Tuning an antibody against a head decoration protein

On the head decoration protein from Negativicutes, this antibody Fv covers a surface made from both ends of the target chain and a short helical stretch, with hydrophobic and charged side chains close together. Every structure and binding effect described here comes from computation, with nothing measured.

Target: MIRQTINGVQYDILLGGPETPVLTQNVMIASGENLKRGALMKKDTDKYSQVGTGDEAVAVLADDVDATSKDTMATVYIQGRFHREGLSVKSGDTVAAHEDELRKLGMYVTSIKK

Starting antibody: VH: QVQLVQSGAEVKKPGASVKVSCKASGYDFLLHYMHWVRQAPGQGLEWMGETFPYTDYKTYNEKFKGKATMTRDTSTSTAYMELSSLRSEDTAVYYCTIDGNEEEETNYWGQGTLVTVSS VL: DIVMTQTPLSLSVTPGQPASISCRSSQSLVDSDGDTYLEWYLQKPGQSPKLLIYKASNRFSGVPDRFSGSGSGTGFTLKISRVEAEDVGVYYCFQGLQTPYTFGGGTKLEIK

Co-folded model of the target and the binder:
Amino acid sequence: MIRQTINGVQYDILLGGPETPVLTQNVMIASGENLKRGALMKKDTDKYSQVGTGDEAVAVLADDVDATSKDTMATVYIQGRFHREGLSVKSGDTVAAHEDELRKLGMYVTSIKK
Amino acid sequence: QVQLVQSGAEVKKPGASVKVSCKASGYDFLLHYMHWVRQAPGQGLEWMGETFPYTDYKTYNEKFKGKATMTRDTSTSTAYMELSSLRSEDTAVYYCTIDGNEEEETNYWGQGTLVTVSS
Amino acid sequence: DIVMTQTPLSLSVTPGQPASISCRSSQSLVDSDGDTYLEWYLQKPGQSPKLLIYKASNRFSGVPDRFSGSGSGTGFTLKISRVEAEDVGVYYCFQGLQTPYTFGGGTKLEIK
């Protein structure tokens, strides 16, 4: 199948383009989390963790974070355009289930050029 | 040179499971969609689903949800398709394939894996 | 789901003569980028499918120039200007616009 050119073009796996500027916020990641850039994040009271089925996504993790041992500060995106291929959720969940709630907050999900 | 090498033919009884592998080489495994396509004997091609190996982002053809499970091992650049609760109608050749690009001299399909389900 | 309908189901062609295969989609295959996500594949006996045409009209690398694709929207045609013995097999159209991606039912090409 021919759907995109892979050679000779560098692109960000997560960031989907400048049409919607990114906005960031520093937040506390709950202890027990070990996450990669692009994790969809929920907020419980004042701490963030990765979304699972039925959770409400409110941000996108901007950088890898290891909060395994303790609550750890990290940067999240709260606005922007993001490739769905760069987003992640807990096992059993889907990115598609969160796209409408993200859109309402100014976070737009696109595809790596298809 | 891009290659997709699939595991060998399997003969299974109804109710069993099978896991077909597709080992990729010659390109960045994480950055291309992997697709699975099946072909029952004497029949046409059916798209089963795709995964993006970087995040394991997946889309299944609804027809195969619950039947097929796509996974991958990024350390070995290998994609897997597991078929559960096999029935005789699951007898088919299963192909892995990736998106090509406009400058490639060949397209990129695995050689196919025949899975036969019989009592 | 986008339904892909191929005609004819089979062709029997004298070597050196032209052949034409039609494919219709149940909805437009033109994306917002202006590209048409229609592909043609040939599956020779005992082989994996091989790409012939992508984006409706572009020949894939190494495909002979006697193969040509045309059409847009919902109607597409694959033409072989002079059929050769090596062209025997089953031809499939394919849409890559929206999931589930779908193939046409196939057209078997044989030599008379």

H: and L: mark the antibody's heavy and light chains, each numbered sequentially, and residues without a prefix belong to the target. At the start, M1 nestles among H:H35, L:E39 and L:F94, while I2 lies against L:L51, L:Y54 and L:F60. H:D99 forms a salt bridge with R3, heavy-chain aromatics surround E85, and K114 meets H:E50, L:Y37 and L:Y101. Each variant is built on the best design so far and compared with it.

H:F52Y + H:D99Y + H:G100T is predicted to weaken binding. H:F52 had rested against E85 and I112, H:D99 had paired with R3, and the backbone of H:G100 had hydrogen-bonded to that of M1. The variant has no reliable placement on the target. Losing the charge pair or crowding the glycine's position could be responsible, but the effects cannot be separated.

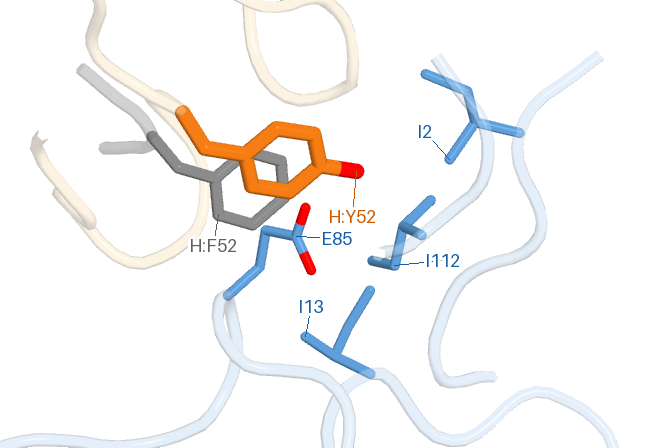
H:F52Y near I2, I13, E85 and I112, with the old side chain in gray, the new one in orange and target residues in blue. Throughout, dashed lines are the polar contacts of just the one model drawn; the text counts only contacts that most of the models share.

With L:Y54G, predicted binding is essentially unchanged. This framework tyrosine lay against I2, which glycine only grazes, and H:F52 also loses its contact with I112. The ring seems dispensable, perhaps because L:L51 and L:F60 also cover I2. The starting design stays.

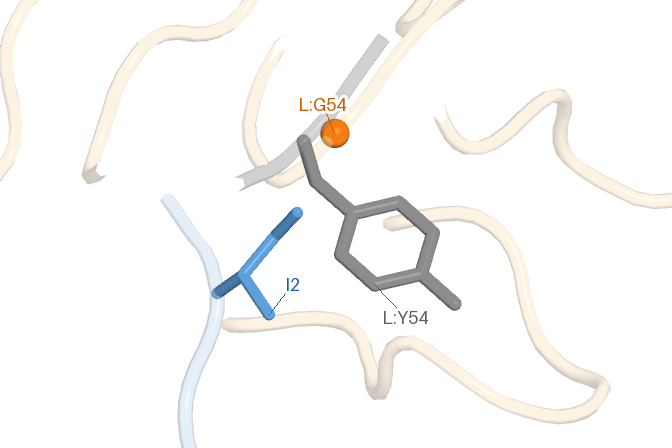
L:Y54G beside I2.

H:N101D + L:G96F improves the modelled interface. In CDR-H3, the asparagine only brushed I2, Q4 and T5, whereas the aspartate sits against T5 and hydrogen-bonds to it, and H:E103 now reaches T5 too. In CDR-L3, a glycine with no lasting contact becomes a ring touching M1, R3 and K114, plausibly filling space between the target's two ends. Either change could contribute, and both are carried forward.

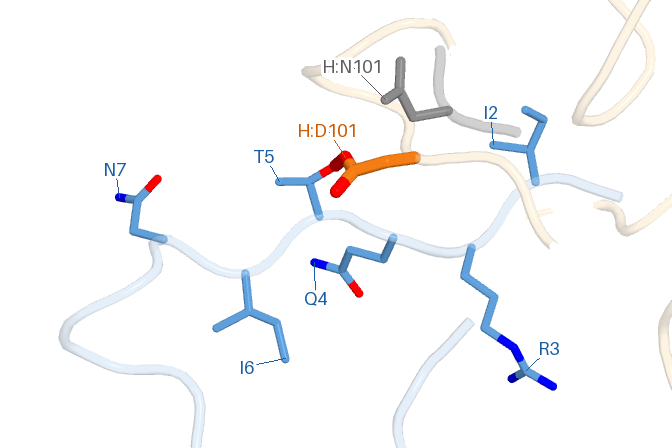
H:N101D alongside the target stretch from I2 to N7.

H:T55S is predicted to strengthen binding. Serine keeps the threonine's hydrogen bond to the E85 backbone and its contact with G86, but no longer leans on the rest of E85 or on L87. Neighboring H:Y54 gains contact with G86 and a hydrogen bond to the R37 backbone, while H:D101 packs less against T5. Dropping a methyl group may let CDR-H2 settle more comfortably against the helix. The serine is kept.

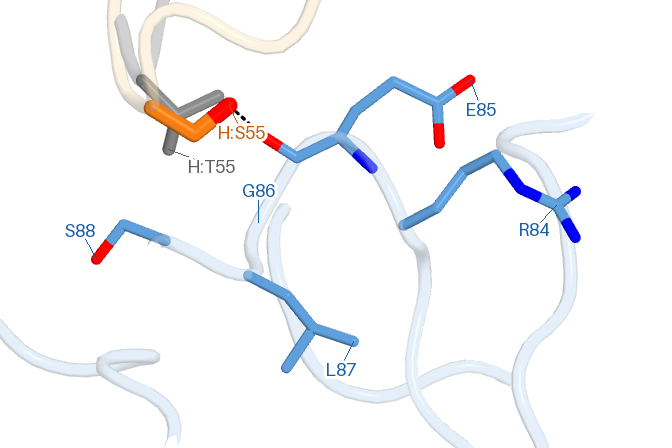
H:T55S next to R84, E85, G86, L87 and S88.

Predicted binding is much weaker with the reversion L:F96G. The phenylalanine touched M1 and K114 and hydrogen-bonded to K114 through its backbone. Glycine holds neither residue, and L:Y101 stops resting against K114 as well. Because this mutation comes alone, it shows that the modelled interface depends on the phenylalanine, which stays.

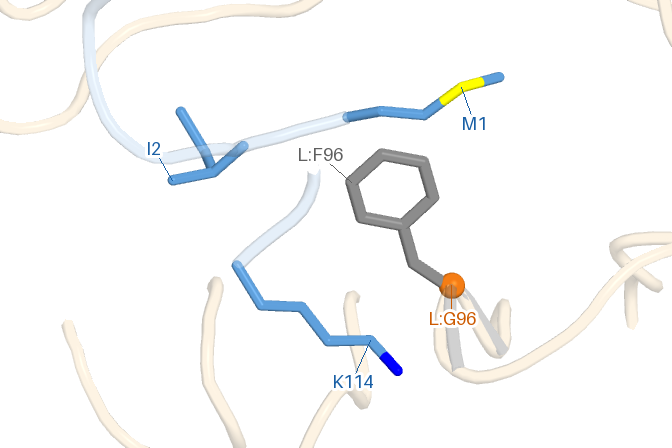
L:F96G near M1, I2 and K114.

The modelled interface deteriorates sharply with H:D99I + L:E39L, and no dependable binding arrangement emerges. H:D99 supplied the salt bridge to R3, and L:E39 accepted hydrogen bonds from the backbone of M1 and I2. Hydrocarbon side chains can do neither job, so the pair probably leaves polar target groups without partners.

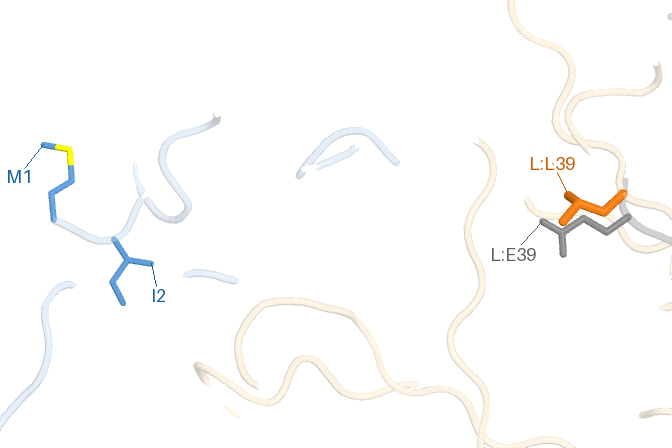
L:E39L beside M1 and I2.

H:L30E makes no appreciable difference to predicted binding. The CDR-H1 leucine had no consistent target contact, and glutamate adds a salt bridge to K36. A charge pair at the edge of an interface may gain little over the same charges in water. The mutation is not adopted here.

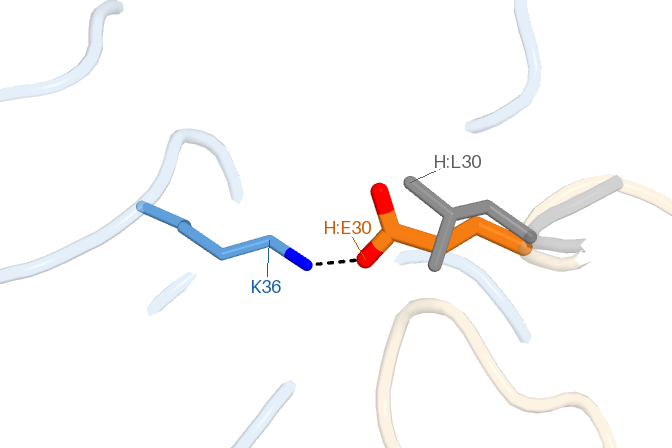
H:L30E and the target's K36.

H:Y33I + L:F94A is predicted to weaken binding greatly. H:Y33 lay against R3 and E85 and hydrogen-bonded to E85, while L:F94 helped enclose M1. Isoleucine has no hydroxyl and alanine has little bulk, so both sites may suffer, although the variant's position is too uncertain to tell.

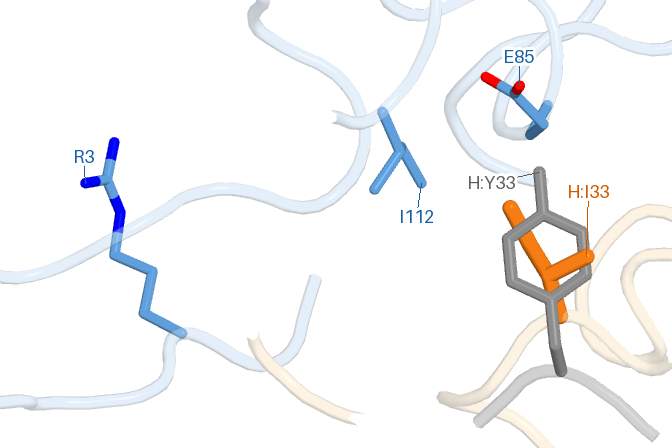
H:Y33I near R3, E85 and I112.

For H:F52K + L:F96Y + L:Y101M, predicted binding is far weaker, with no trustworthy fit to the target. Lysine puts a charge where a ring met E85 and I112, tyrosine adds a hydroxyl near M1 and K114, and methionine cannot reproduce the hydrogen bond from L:Y101 to K114. Even the conservative tyrosine swap cannot be judged separately.

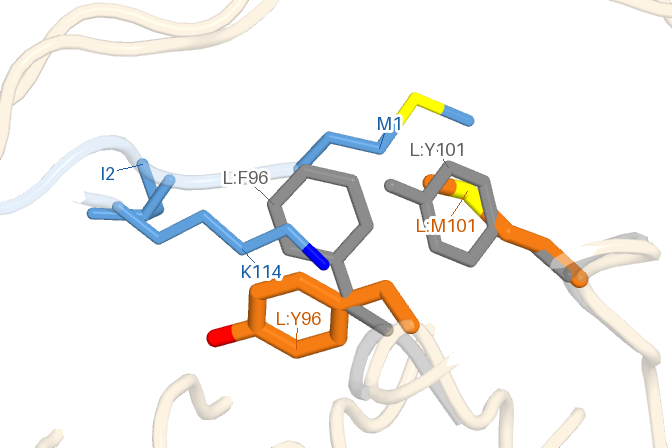
L:F96Y and L:Y101M near M1, I2 and K114, with the variant overlaid on the earlier design's pose.

H:F52L + L:F96I makes the modelled interface deteriorate severely. The rings that met E85 and I112 on one side and M1 and K114 on the other become smaller aliphatic groups, and the antibody no longer docks convincingly. Both replacements are hydrophobic, which suggests that size or flat shape matters at one or both positions.

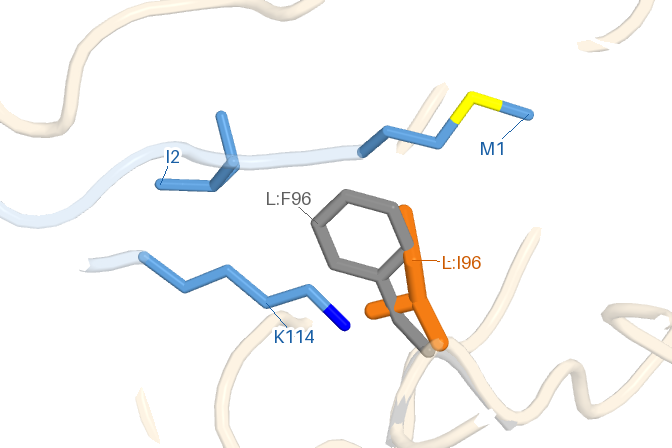
L:F96I near M1, I2 and K114, with the variant overlaid on the earlier design's pose.

Predicted binding becomes much weaker with H:T106G + H:N107R + L:L97I. The heavy-chain pair lose their faint contacts at the target's N-terminus, and position L:97 loses its backbone hydrogen bond to K114. The antibody shifts, bringing H:Y33 against K114 and forming salt bridges from H:E50 to K114 and from L:D35 to K113. Meanwhile, H:H35 and H:T97 let go of M1, and H:D99 parts from R3. The new contacts apparently cannot make up for that loosened grip.

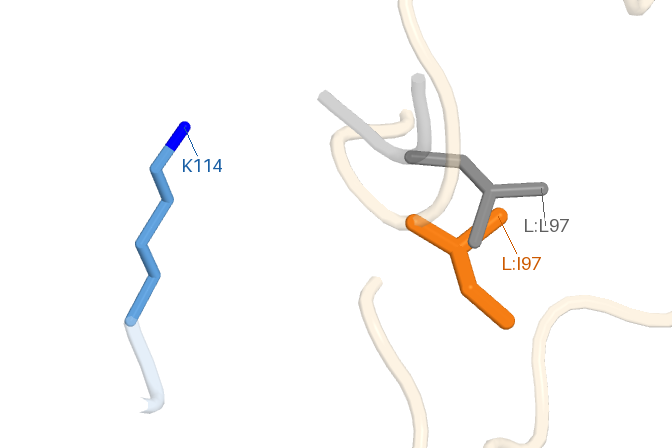
L:L97I beside K114.

L:D33Q + L:L97A is also predicted to weaken binding substantially, leaving the complex poorly defined. L:D33 only skimmed K113, and L:L97 bonded to K114 through its backbone, which alanine could in principle still do. These contacts do not readily explain so large a loss, though the leucine may help shape CDR-L3.

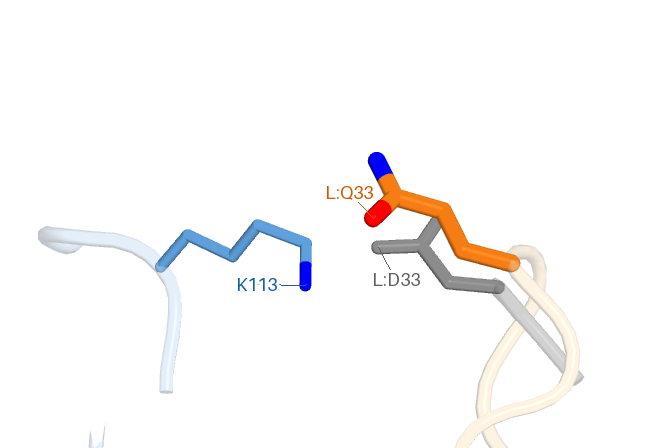
L:D33Q near K113.

With H:Y54K + H:Y57E + L:L97E, the modelled interface deteriorates markedly and no clear placement remains. H:Y54 touched I13 and G86 and hydrogen-bonded with K36 and R37, H:Y57 covered R84 and E85, and L:L97 held K114 by a backbone bond. Besides removing broad rings, the mutations may set lysine near the positive K36 and R37, and glutamate near the negative E85.

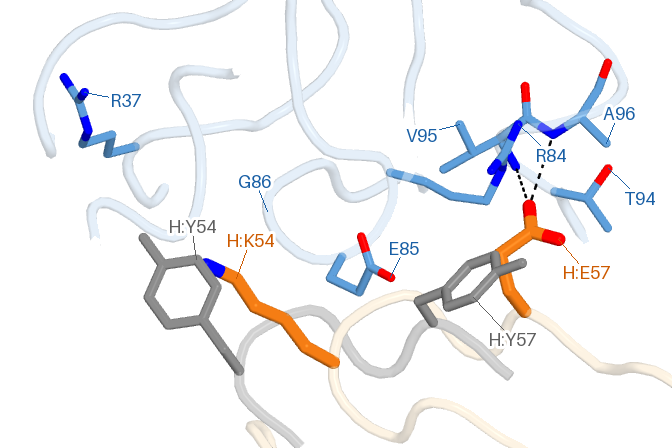
H:Y54K and H:Y57E with R37, R84 to G86, and T94 to A96.

H:L30E + H:H32R + H:D56G gives stronger predicted binding. None of the original residues made a lasting target contact. H:E30 again pairs with K36 and H:R32 now lies against I6, while H:G56 stays clear of the target and H:D101 loses its hydrogen bond to T5. Since H:L30E alone was neutral, the gain presumably involves the arginine's reach, added flexibility from the glycine, or the combination. All three are carried forward.

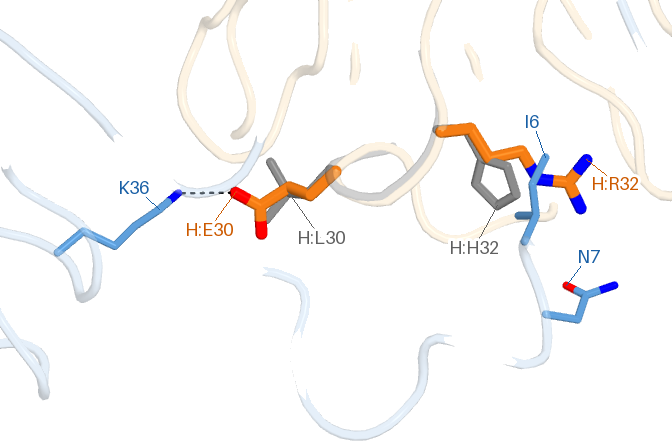
H:L30E and H:H32R with I6, N7 and K36.

H:F52I + L:Y37P weakens predicted binding. Isoleucine keeps contact with E85 but trades I112 for I13, and proline abandons the tyrosine's contact with K114. L:F96 picks up I2, yet the thinner coverage of the target's C-terminal end may outweigh that. Proline could also distort CDR-L1.

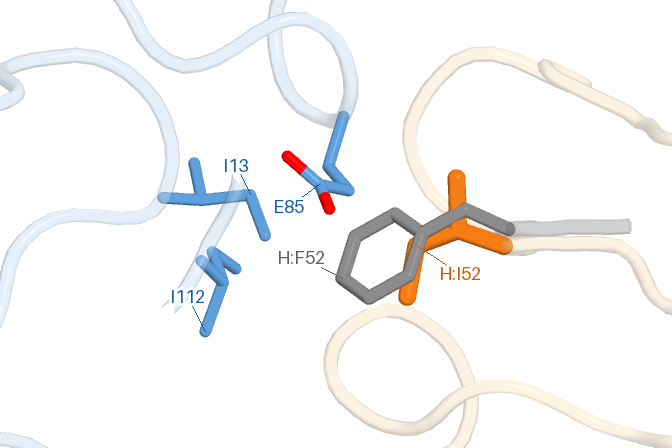
H:F52I among I13, E85 and I112.

The modelled interface deteriorates badly with H:E50I + H:E102L, and the antibody finds no well-supported position. In the best design so far, H:E50 only grazes R3, and H:E102 only grazes I2 and Q4. Such light contacts leave the result unexplained, although removing negative charge near a basic patch may matter.

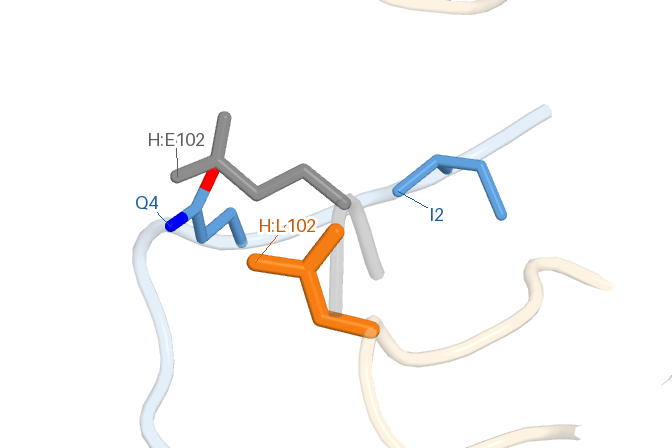
H:E102L near I2 and Q4.

H:Y57T + H:I98L + L:F60L is predicted to weaken binding considerably. Threonine only brushes R84, E85 and L87, where tyrosine sat firmly against the first two, and L:L60 loses the phenylalanine's contact with I2. Position H:98 remains marginal to M1. H:F52 gains I13 and H:D101 regains T5, but H:S55 slips off G86. The lost aromatic coverage is a plausible cause, though no single mutation is isolated.

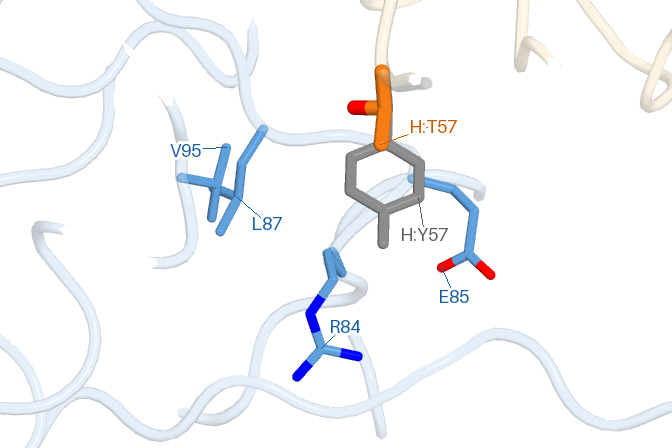
H:Y57T beside R84, E85, L87 and V95.

The best design overall carries H:L30E + H:H32R + H:T55S + H:D56G + H:N101D + L:G96F. Its predicted binding is far stronger than that of the starting antibody, and its interface is modelled with confidence.

Final antibody: VH: QVQLVQSGAEVKKPGASVKVSCKASGYDFELRYMHWVRQAPGQGLEWMGETFPYSGYKTYNEKFKGKATMTRDTSTSTAYMELSSLRSEDTAVYYCTIDGDEEEETNYWGQGTLVTVSS VL: DIVMTQTPLSLSVTPGQPASISCRSSQSLVDSDGDTYLEWYLQKPGQSPKLLIYKASNRFSGVPDRFSGSGSGTGFTLKISRVEAEDVGVYYCFQFLQTPYTFGGGTKLEIK

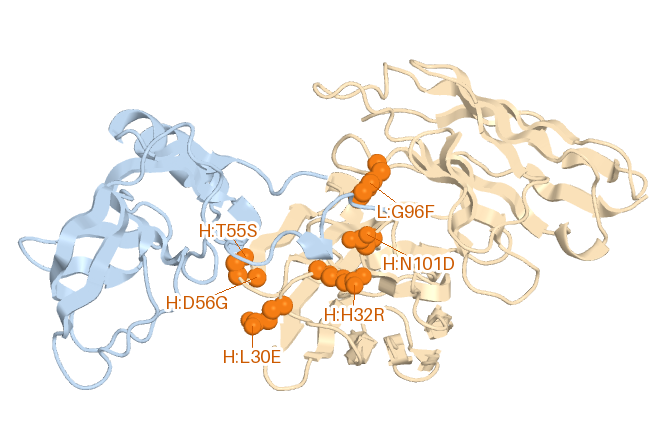
The final complex, with the target in pale blue, the antibody in pale orange and side chains that differ from the start as orange spheres.

The predictions favor a binder that holds both ends of this target sequence while covering the helix around E85. The clearest single-position preferences are phenylalanine over glycine at L:96, spanning M1 and K114, and serine over threonine at H:55, against the helix backbone.

Evidence from combined mutations is less specific. It favors acidic side chains at H:99 for R3 and at L:39 for the N-terminal backbone, rings at L:94 and L:60 for M1 and I2, and aromatics at H:33, H:52, H:54 and H:57 around the helix. Near K114, it favors keeping L:Y37, L:L97 and L:Y101. The ring at L:54 appears optional, and a salt bridge to K36 adds little alone. What the predictions discourage is shrinking the central aromatics, replacing interface acids with hydrophobic residues, or gaining new contacts at the expense of M1 and R3.